User: Here are a helix-turn-helix transcriptional regulator, possibly just one domain, and a nanobody designed against it.

Target: MPIIVDIDVMLAKRKMPVGVLAEKVGITPANLAVLKNGRAKAVRFTTLEALCEVLECQPGDLLRWESADRSHTATPSAGGPHPAVPSTQPTPLES

Starting binder: QVQLQESGGGLVMTGGSLRLSCAVSGRTSSLVIVAWFRQAPGKEREFVSGMNIAVGSTYSADSVKDRFTISRDKTKNTVYLQMNSLKPEDTAVYYCAAREPGAGPDRRRDSAYLYWGQGTQVTVSS

The predicted pose of the binder on its target:
């Protein structure tokens, strides 16, 4: 699955039971499980908005794309943002 | 379906304190934010302080953030506004309001809030 769904990460950060999230967003626990386990083919923007509002986060905290190619691994020790790594050039020490 | 009832208003001297309460009842599981607004005579209703009740984060208008604190008692489904160092310009009717998710990004705009209490008067005398 090329899109990684991090709803469980946010539930842990907020110490929120999954059932509370489902109730406040207005979706069934089954539909939330499909979404958070990465099995959904789509998410409505209205559902995404509600998730972000209830969890106090941005869409990028819930969804990310991660390439498996080698350019991704070229900078893992640099400690920068988690990019799909764009460059073969080593990143110098920076903050 | 959601009912909000304010209490705790009254008359207080400049420099004094009051604690307002907002009892929230009905189908409260759908709510994400409870907030306080106020309206002084002849003025537009303005945001005072709010809380995301799902995660407990709070935010307040700059004019009150050093003096007013919003809090919640989960066991009573009640949100409080502790108002300290009150000034005459704090005189207003104070309203509790609540919203469900999806009402837009501006959590300080009164039009984003579907449920409202009847208000409680706060009067700060010189």

How does the binder sit?

Model: All structures and binding outcomes here are predictions, with no measurements behind them. Numbering is sequential along each chain, not by an antibody scheme.

In CDR1, binder Ser29 and Leu31 make backbone hydrogen bonds to target Lys24, and Val32 rests on target Glu53 and Val54. In CDR2, Asn52 hydrogen-bonds to the backbone of target Glu53, while Val55 lies against target Arg14, Leu55 and Glu56. In CDR3, Arg99 and Arg107 form salt bridges with target Glu53 and Glu56 respectively. This design is the first running best.

User: True or false: with Leu31Phe/Val55Gly, the binder no longer binds as well.

Model: True, predicted binding is far weaker, with no reliable pose. Phenylalanine adds bulk where Leu31 meets target Lys24, and glycine removes the side chain covering target Arg14, Leu55 and Glu56. Either could be responsible.

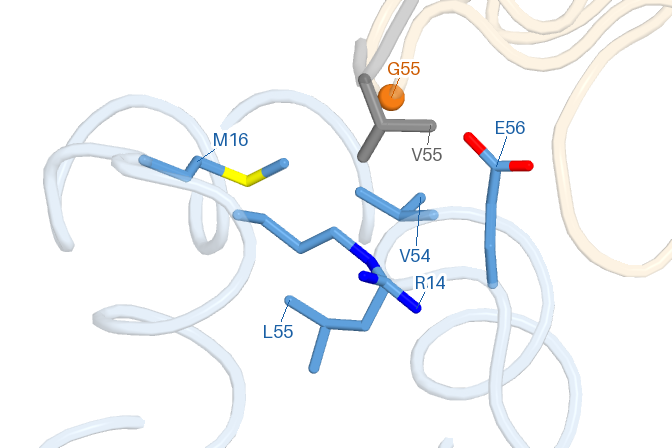
Val55Gly near target Arg14, Leu55 and Glu56, with the old side chain gray, the new orange and target residues blue. Throughout, dashed lines are the polar contacts of just the one model drawn; a bond that most other predictions lack is treated as absent in the text.

User: How does Ser29Arg/Pro101Lys affect recognition of the target?

Model: Predicted recognition suffers badly, and the mutant finds no convincing pose. Ser29 touches target Glu23 and Lys24, while Pro101 sits on target Ala50 and Val54. That nonpolar patch may reject a charged lysine, though the edits aren't separated.

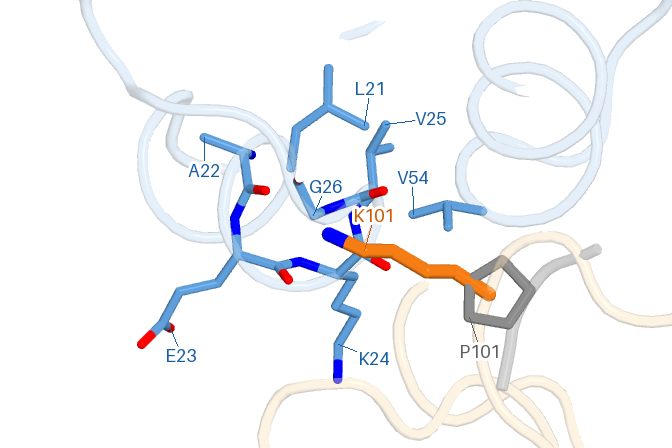
Pro101Lys overlaid on the earlier pose, near target Lys24, Val25 and Val54.

User: What happens to affinity with Ser29Gly/Ile33Pro/Ala103Thr?

Model: Predicted affinity falls sharply, leaving the pose uncertain. Binder Ile33 and Ala103 only graze target Glu53. Glycine loosens a backbone and proline constrains it, so together they might distort CDR1 where it holds target Lys24.

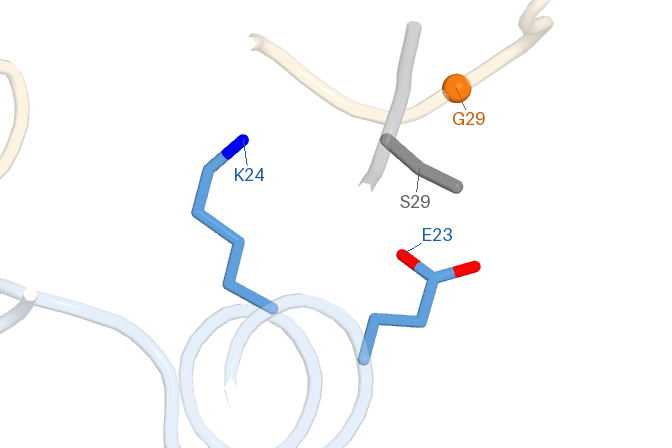
Ser29Gly overlaid on the earlier pose, beside target Glu23 and Lys24.

User: True or false: Ala54Ser weakens binding.

Model: True, it is predicted to bind less well. This CDR2 residue still touches target Lys24 and now reaches target Val54. Binder Ser29 gains a hydrogen bond to target Glu23, while Asn52 stops packing against target Glu56. The contacts give no clear cause, but a hydroxyl may suit this partly nonpolar spot less than a methyl.

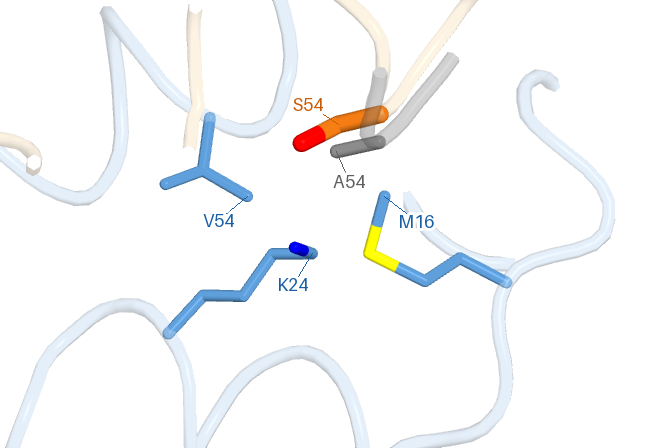
Ala54Ser among target Met16, Lys24 and Val54.

User: Can you explain the effect of Ile33Ser on recognition?

Model: Predicted recognition looks essentially the same. The faint touch on target Glu53 disappears, as does binder Asn52's packing against target Glu56, so neither seems important. The starting design remains the running best.

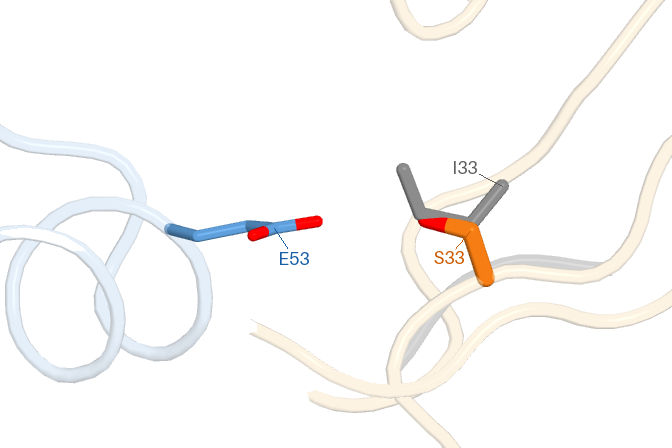
Ile33Ser with target Glu53.

User: What does Ser57Lys/Pro101Val/Ala103His do to affinity?

Model: Predicted affinity rises, making this the running best. Lys57 replaces serine's hydrogen bond to target Glu56 with packing and a salt bridge. Val101 lies on target Val25, Ala50 and Glu53, whereas His103 makes no lasting contact. Binder Asn52 gains a hydrogen bond to target Val54's backbone, and Val32 leaves target Glu53. Charge pairing and nonpolar packing plausibly help, but no single edit can take the credit.

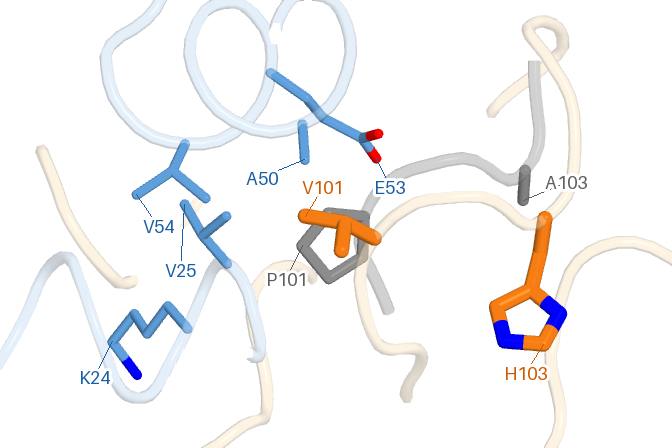
Pro101Val/Ala103His near target Val25, Ala50 and Glu53.

User: True or false: with Gly102Asp, the binder falls behind the running best.

Model: True, modelled binding is much weaker, with no dependable pose. Binder Gly102 hydrogen-bonds to target Glu53 through its backbone. A side chain may disturb that stretch of CDR3, and an acidic one could also repel the glutamate.

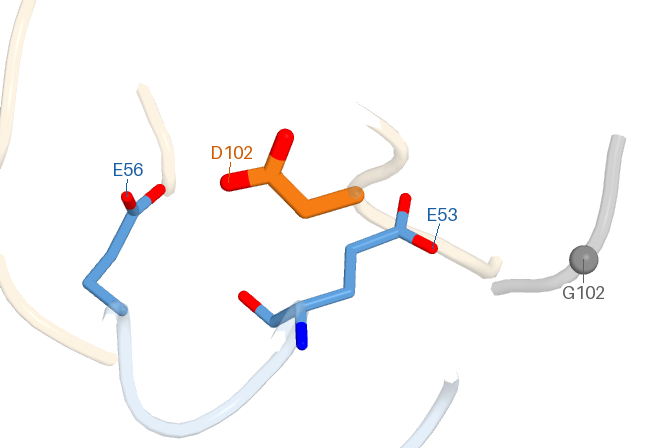
Gly102Asp overlaid on the earlier pose, near target Glu53 and Glu56.

User: How is recognition affected by Ser29Tyr/Val32Ile/Tyr59Arg?

Model: It suffers heavily in the prediction, and no clear pose emerges. Ser29 lies against target Glu23, Val32 against target Lys24 and Val54, and Tyr59 has no stable contact in this model. The larger CDR1 side chains may crowd the interface, although Arg59 could contribute.

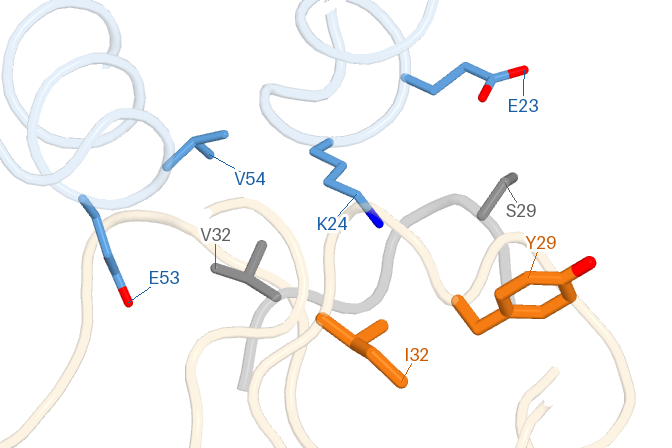
Ser29Tyr/Val32Ile overlaid on the earlier pose, near target Glu23, Lys24 and Val54.

User: What happens to affinity when Asn52Leu is introduced?

Model: Computed affinity drops steeply, and the binder has no settled position. Asn52 hydrogen-bonds to target Glu56 and to the backbone of target Glu53 and Val54. Leucine is similar in size but lacks the amide, probably leaving those polar groups without partners.

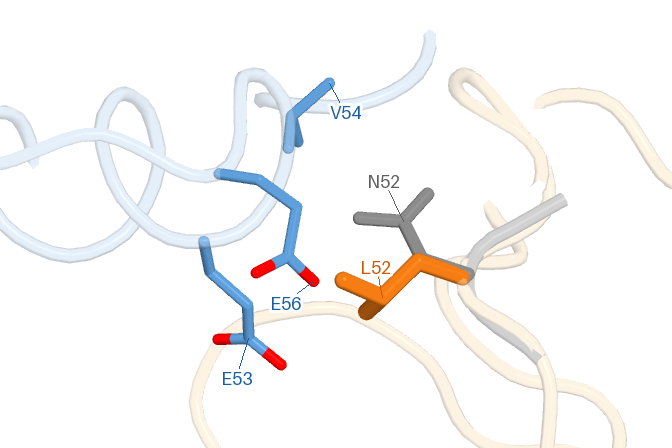
Asn52Leu overlaid on the earlier pose, beside target Glu53, Val54 and Glu56.

User: True or false: Leu114Asp makes the binder bind less well.

Model: False; it is predicted to bind better and becomes the running best. Neither side chain at this CDR3 position makes steady contact with the target, and binder Gly102 even loses its hydrogen bond to target Glu53. The contacts don't explain the gain; an indirect effect on loop shape is possible.

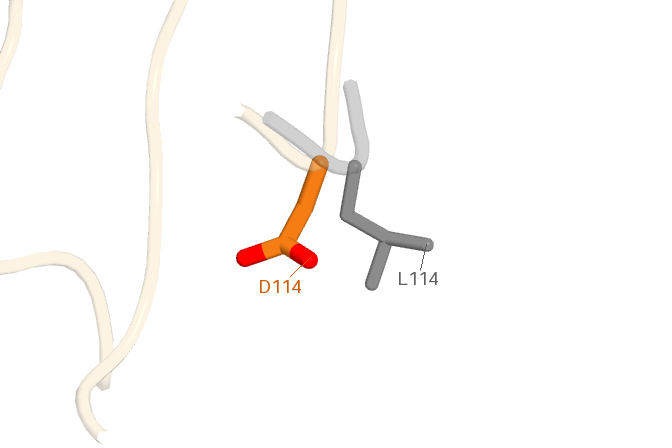
Leu114Asp, with no target residue close enough to draw.

User: Help me understand what Tyr59His/Gly102Lys does to recognition.

Model: Predicted recognition suffers greatly. In the running best, Tyr59 hydrogen-bonds to target Glu56, and the shorter histidine loses that link. Lys102 makes a backbone hydrogen bond to target Glu53, and binder Ser29, Val101 and His103 gain contacts with target Glu23, Val25 and Thr46 respectively. Losing tyrosine's hydroxyl or glycine's flexibility may outweigh these gains.

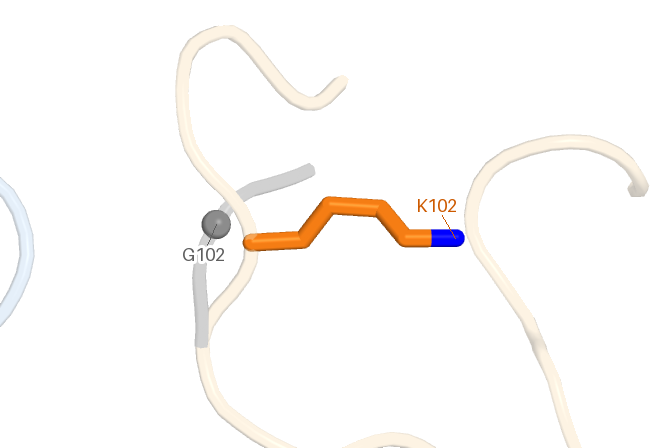
Gly102Lys, with no target residue near enough to show.

User: Where does affinity go with Ser29Gly/Leu31Tyr/Lys57Arg?

Model: Far down, by prediction, and the pose shifts. Gly29 loses serine's backbone hydrogen bond to target Lys24, though Tyr31 keeps its own. Arg57 still touches target Glu56 but approaches target Arg14, where like charges could repel. Binder Val55 also loses contact with target Glu56.

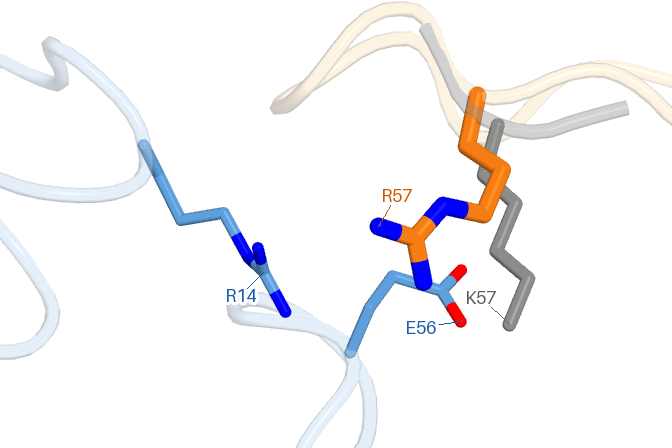
Lys57Arg with target Arg14 and Glu56.

User: True or false: Val32Tyr/Asn52Arg/Arg99Asp binds less well than the running best.

Model: True, far less well in the prediction, which yields no trustworthy pose. Tyrosine adds bulk against target Val54, arginine replaces Asn52's compact hydrogen-bonding amide, and Asp99 puts a negative charge where a salt bridge held target Glu53. Any of these might suffice.

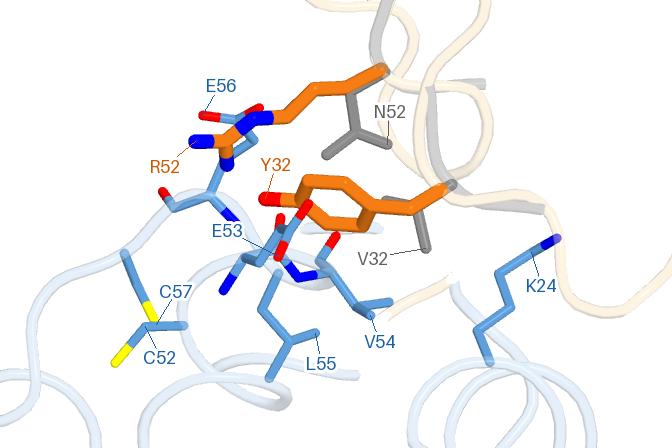
Asn52Arg/Val32Tyr overlaid on the earlier pose, near target Glu53, Val54 and Glu56.

User: What about the effect of Val32Leu on recognition?

Model: Modelled recognition suffers severely. Leucine keeps valine's contact with target Val54 and adds target Glu53. Binder Val101 reaches target Lys24 and Gly102 regains its bond to target Glu53, but Ala54 comes off target Lys24. Extra bulk may unsettle the fit, which would agree with the isoleucine and tyrosine mutants.

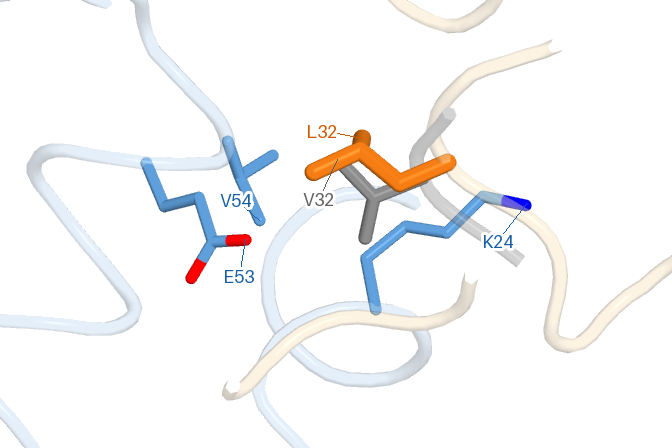
Val32Leu among target Lys24, Glu53 and Val54.

User: What happens to affinity with Thr28Gln/Val55Phe?

Model: Predicted affinity rises, and this becomes the running best. Gln28, like threonine, only brushes target Lys24. Phe55 keeps valine's contacts and extends to target Met16, which binder Ala54 now touches too. Binder Ser29 packs against target Glu23 and Gly102 bonds to target Glu53, while Asn52 loses its bond to that residue and Lys57 its packing on target Glu56. The ring's broader nonpolar coverage is a likely cause, though it isn't tested alone.

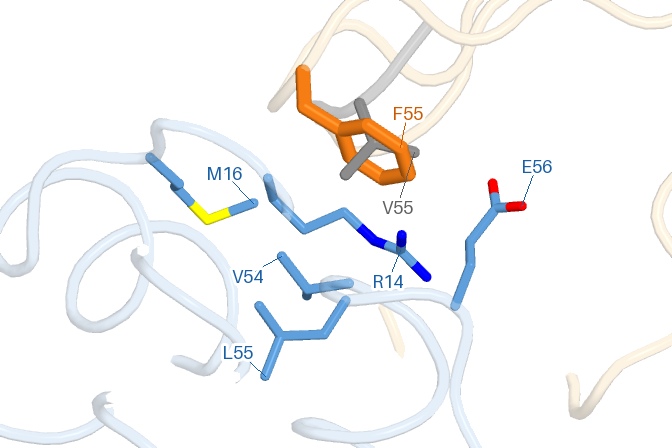
Val55Phe against target Arg14, Met16, Leu55 and Glu56.

User: True or false: Leu31Glu/Phe55Val costs the binder some of its grip.

Model: True, predicted binding is much poorer, without a credible pose. Valine gives up the ring that reaches target Met16. Yet earlier designs hold their pose with Val55, so suspicion falls on Glu31, a new charge where the binder's backbone meets target Lys24.

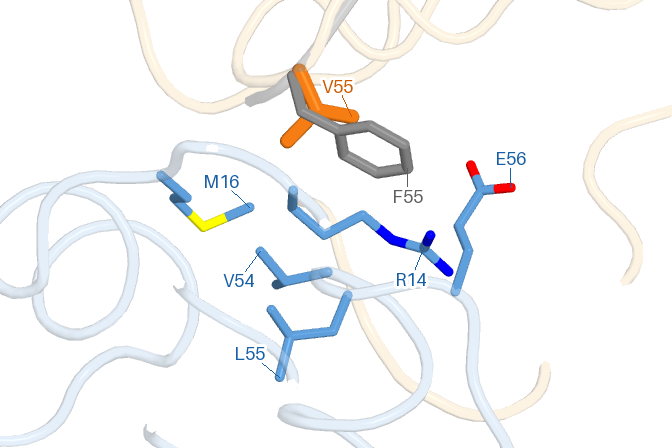
Phe55Val overlaid on the earlier pose, near target Arg14, Met16 and Leu55.

User: How does Leu31Trp change recognition?

Model: Predicted recognition suffers badly, with no well-defined pose. Leu31's bond to target Lys24 uses its backbone, which tryptophan shares, so the side chain presumably matters for fit or CDR1 shape. The phenylalanine, tyrosine and glutamate mutants are consistent with that, although they carry other edits.

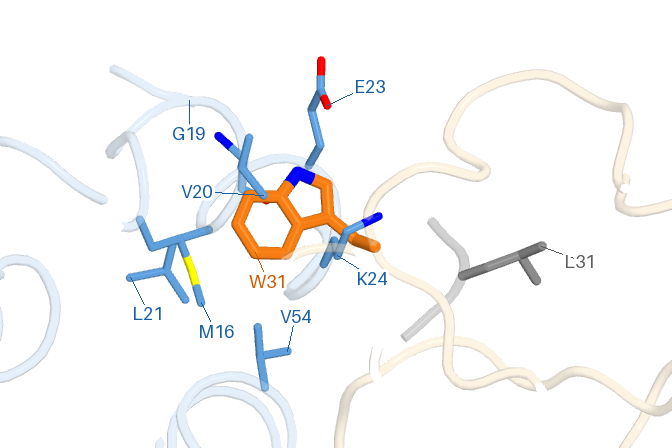
Leu31Trp overlaid on the earlier pose, near target Val20, Glu23 and Lys24.

User: What does introducing Tyr59Glu/His103Asp do to affinity?

Model: Expected affinity falls a long way, and the pose becomes unreliable. In the running best, Tyr59 packs against and hydrogen-bonds to target Glu56, while His103's backbone bonds to target Glu53. Both edits bring acids toward glutamates, so repulsion is plausible.

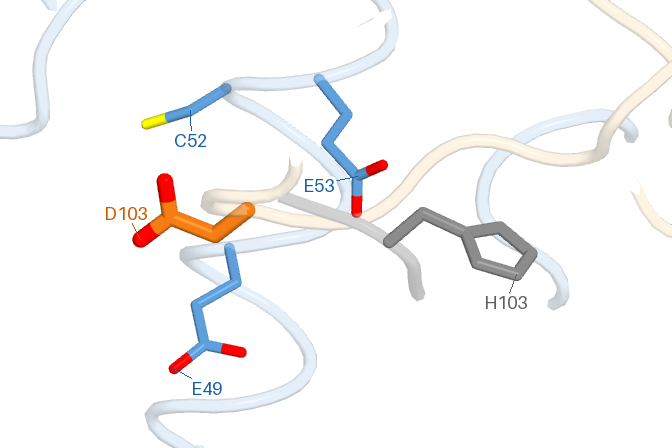
His103Asp overlaid on the earlier pose, near target Glu49 and Glu53.

User: True or false: with Ser29His, the binder no longer matches the running best.

Model: False; it is predicted to bind about as well. Histidine preserves both the packing on target Glu23 and the backbone hydrogen bond to target Lys24, so this position seems to tolerate some extra size. The edit isn't carried forward.

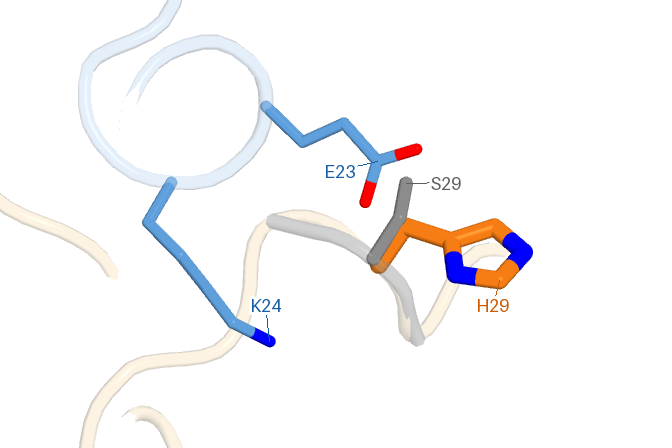
Ser29His beside target Glu23 and Lys24.

User: Which design is best overall?

Model: The one carrying Thr28Gln/Val55Phe/Ser57Lys/Pro101Val/Ala103His/Leu114Asp. It is predicted to bind far better than the start, with a confidently modelled interface.

Final binder: QVQLQESGGGLVMTGGSLRLSCAVSGRQSSLVIVAWFRQAPGKEREFVSGMNIAFGKTYSADSVKDRFTISRDKTKNTVYLQMNSLKPEDTAVYYCAAREVGHGPDRRRDSAYDYWGQGTQVTVSS

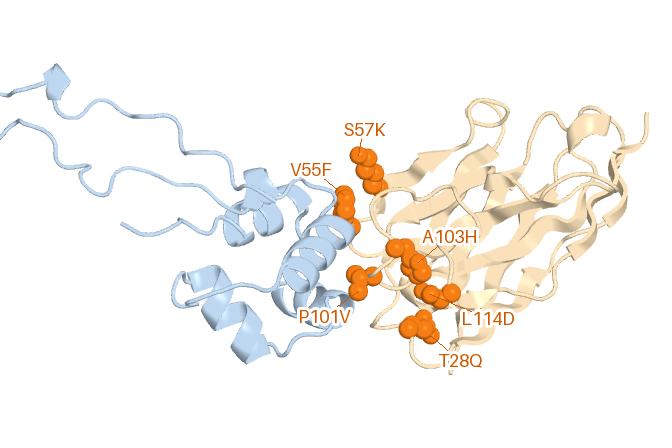
The final complex, with the target pale blue, the binder pale orange and side chains that differ from the start as orange spheres.

User: So what does this target want from a binder?

Model: The predictions favor positive charges and hydrogen-bond donors around its Glu53 and Glu56. Binder Arg99 pairs with the first, backed by the backbone of Gly102, His103 and Gly104. Lys57 and Arg107 pair with the second, joined by hydrogen bonds from Tyr59 and Asn52, which also holds target Val54's backbone.

They also favor nonpolar side chains of the appropriate size: phenylalanine at binder position 55 over target Arg14, Met16 and Leu55, valine at 101 on target Ala50, valine at 32 on target Val54, and alanine at 54 against target Met16 and Lys24. Binder Ser29 and Leu31 hold target Lys24 through their backbones. Away from the interface, Asp114 helps for unclear reasons, while the preferences at 55, 57 and 101 rest on combined edits.

The predictions argue against enlarging binder Leu31 or Val32, removing Asn52's amide, making Ala54 polar, giving Gly102 a charged side chain, or placing acids beside target Glu53 and Glu56.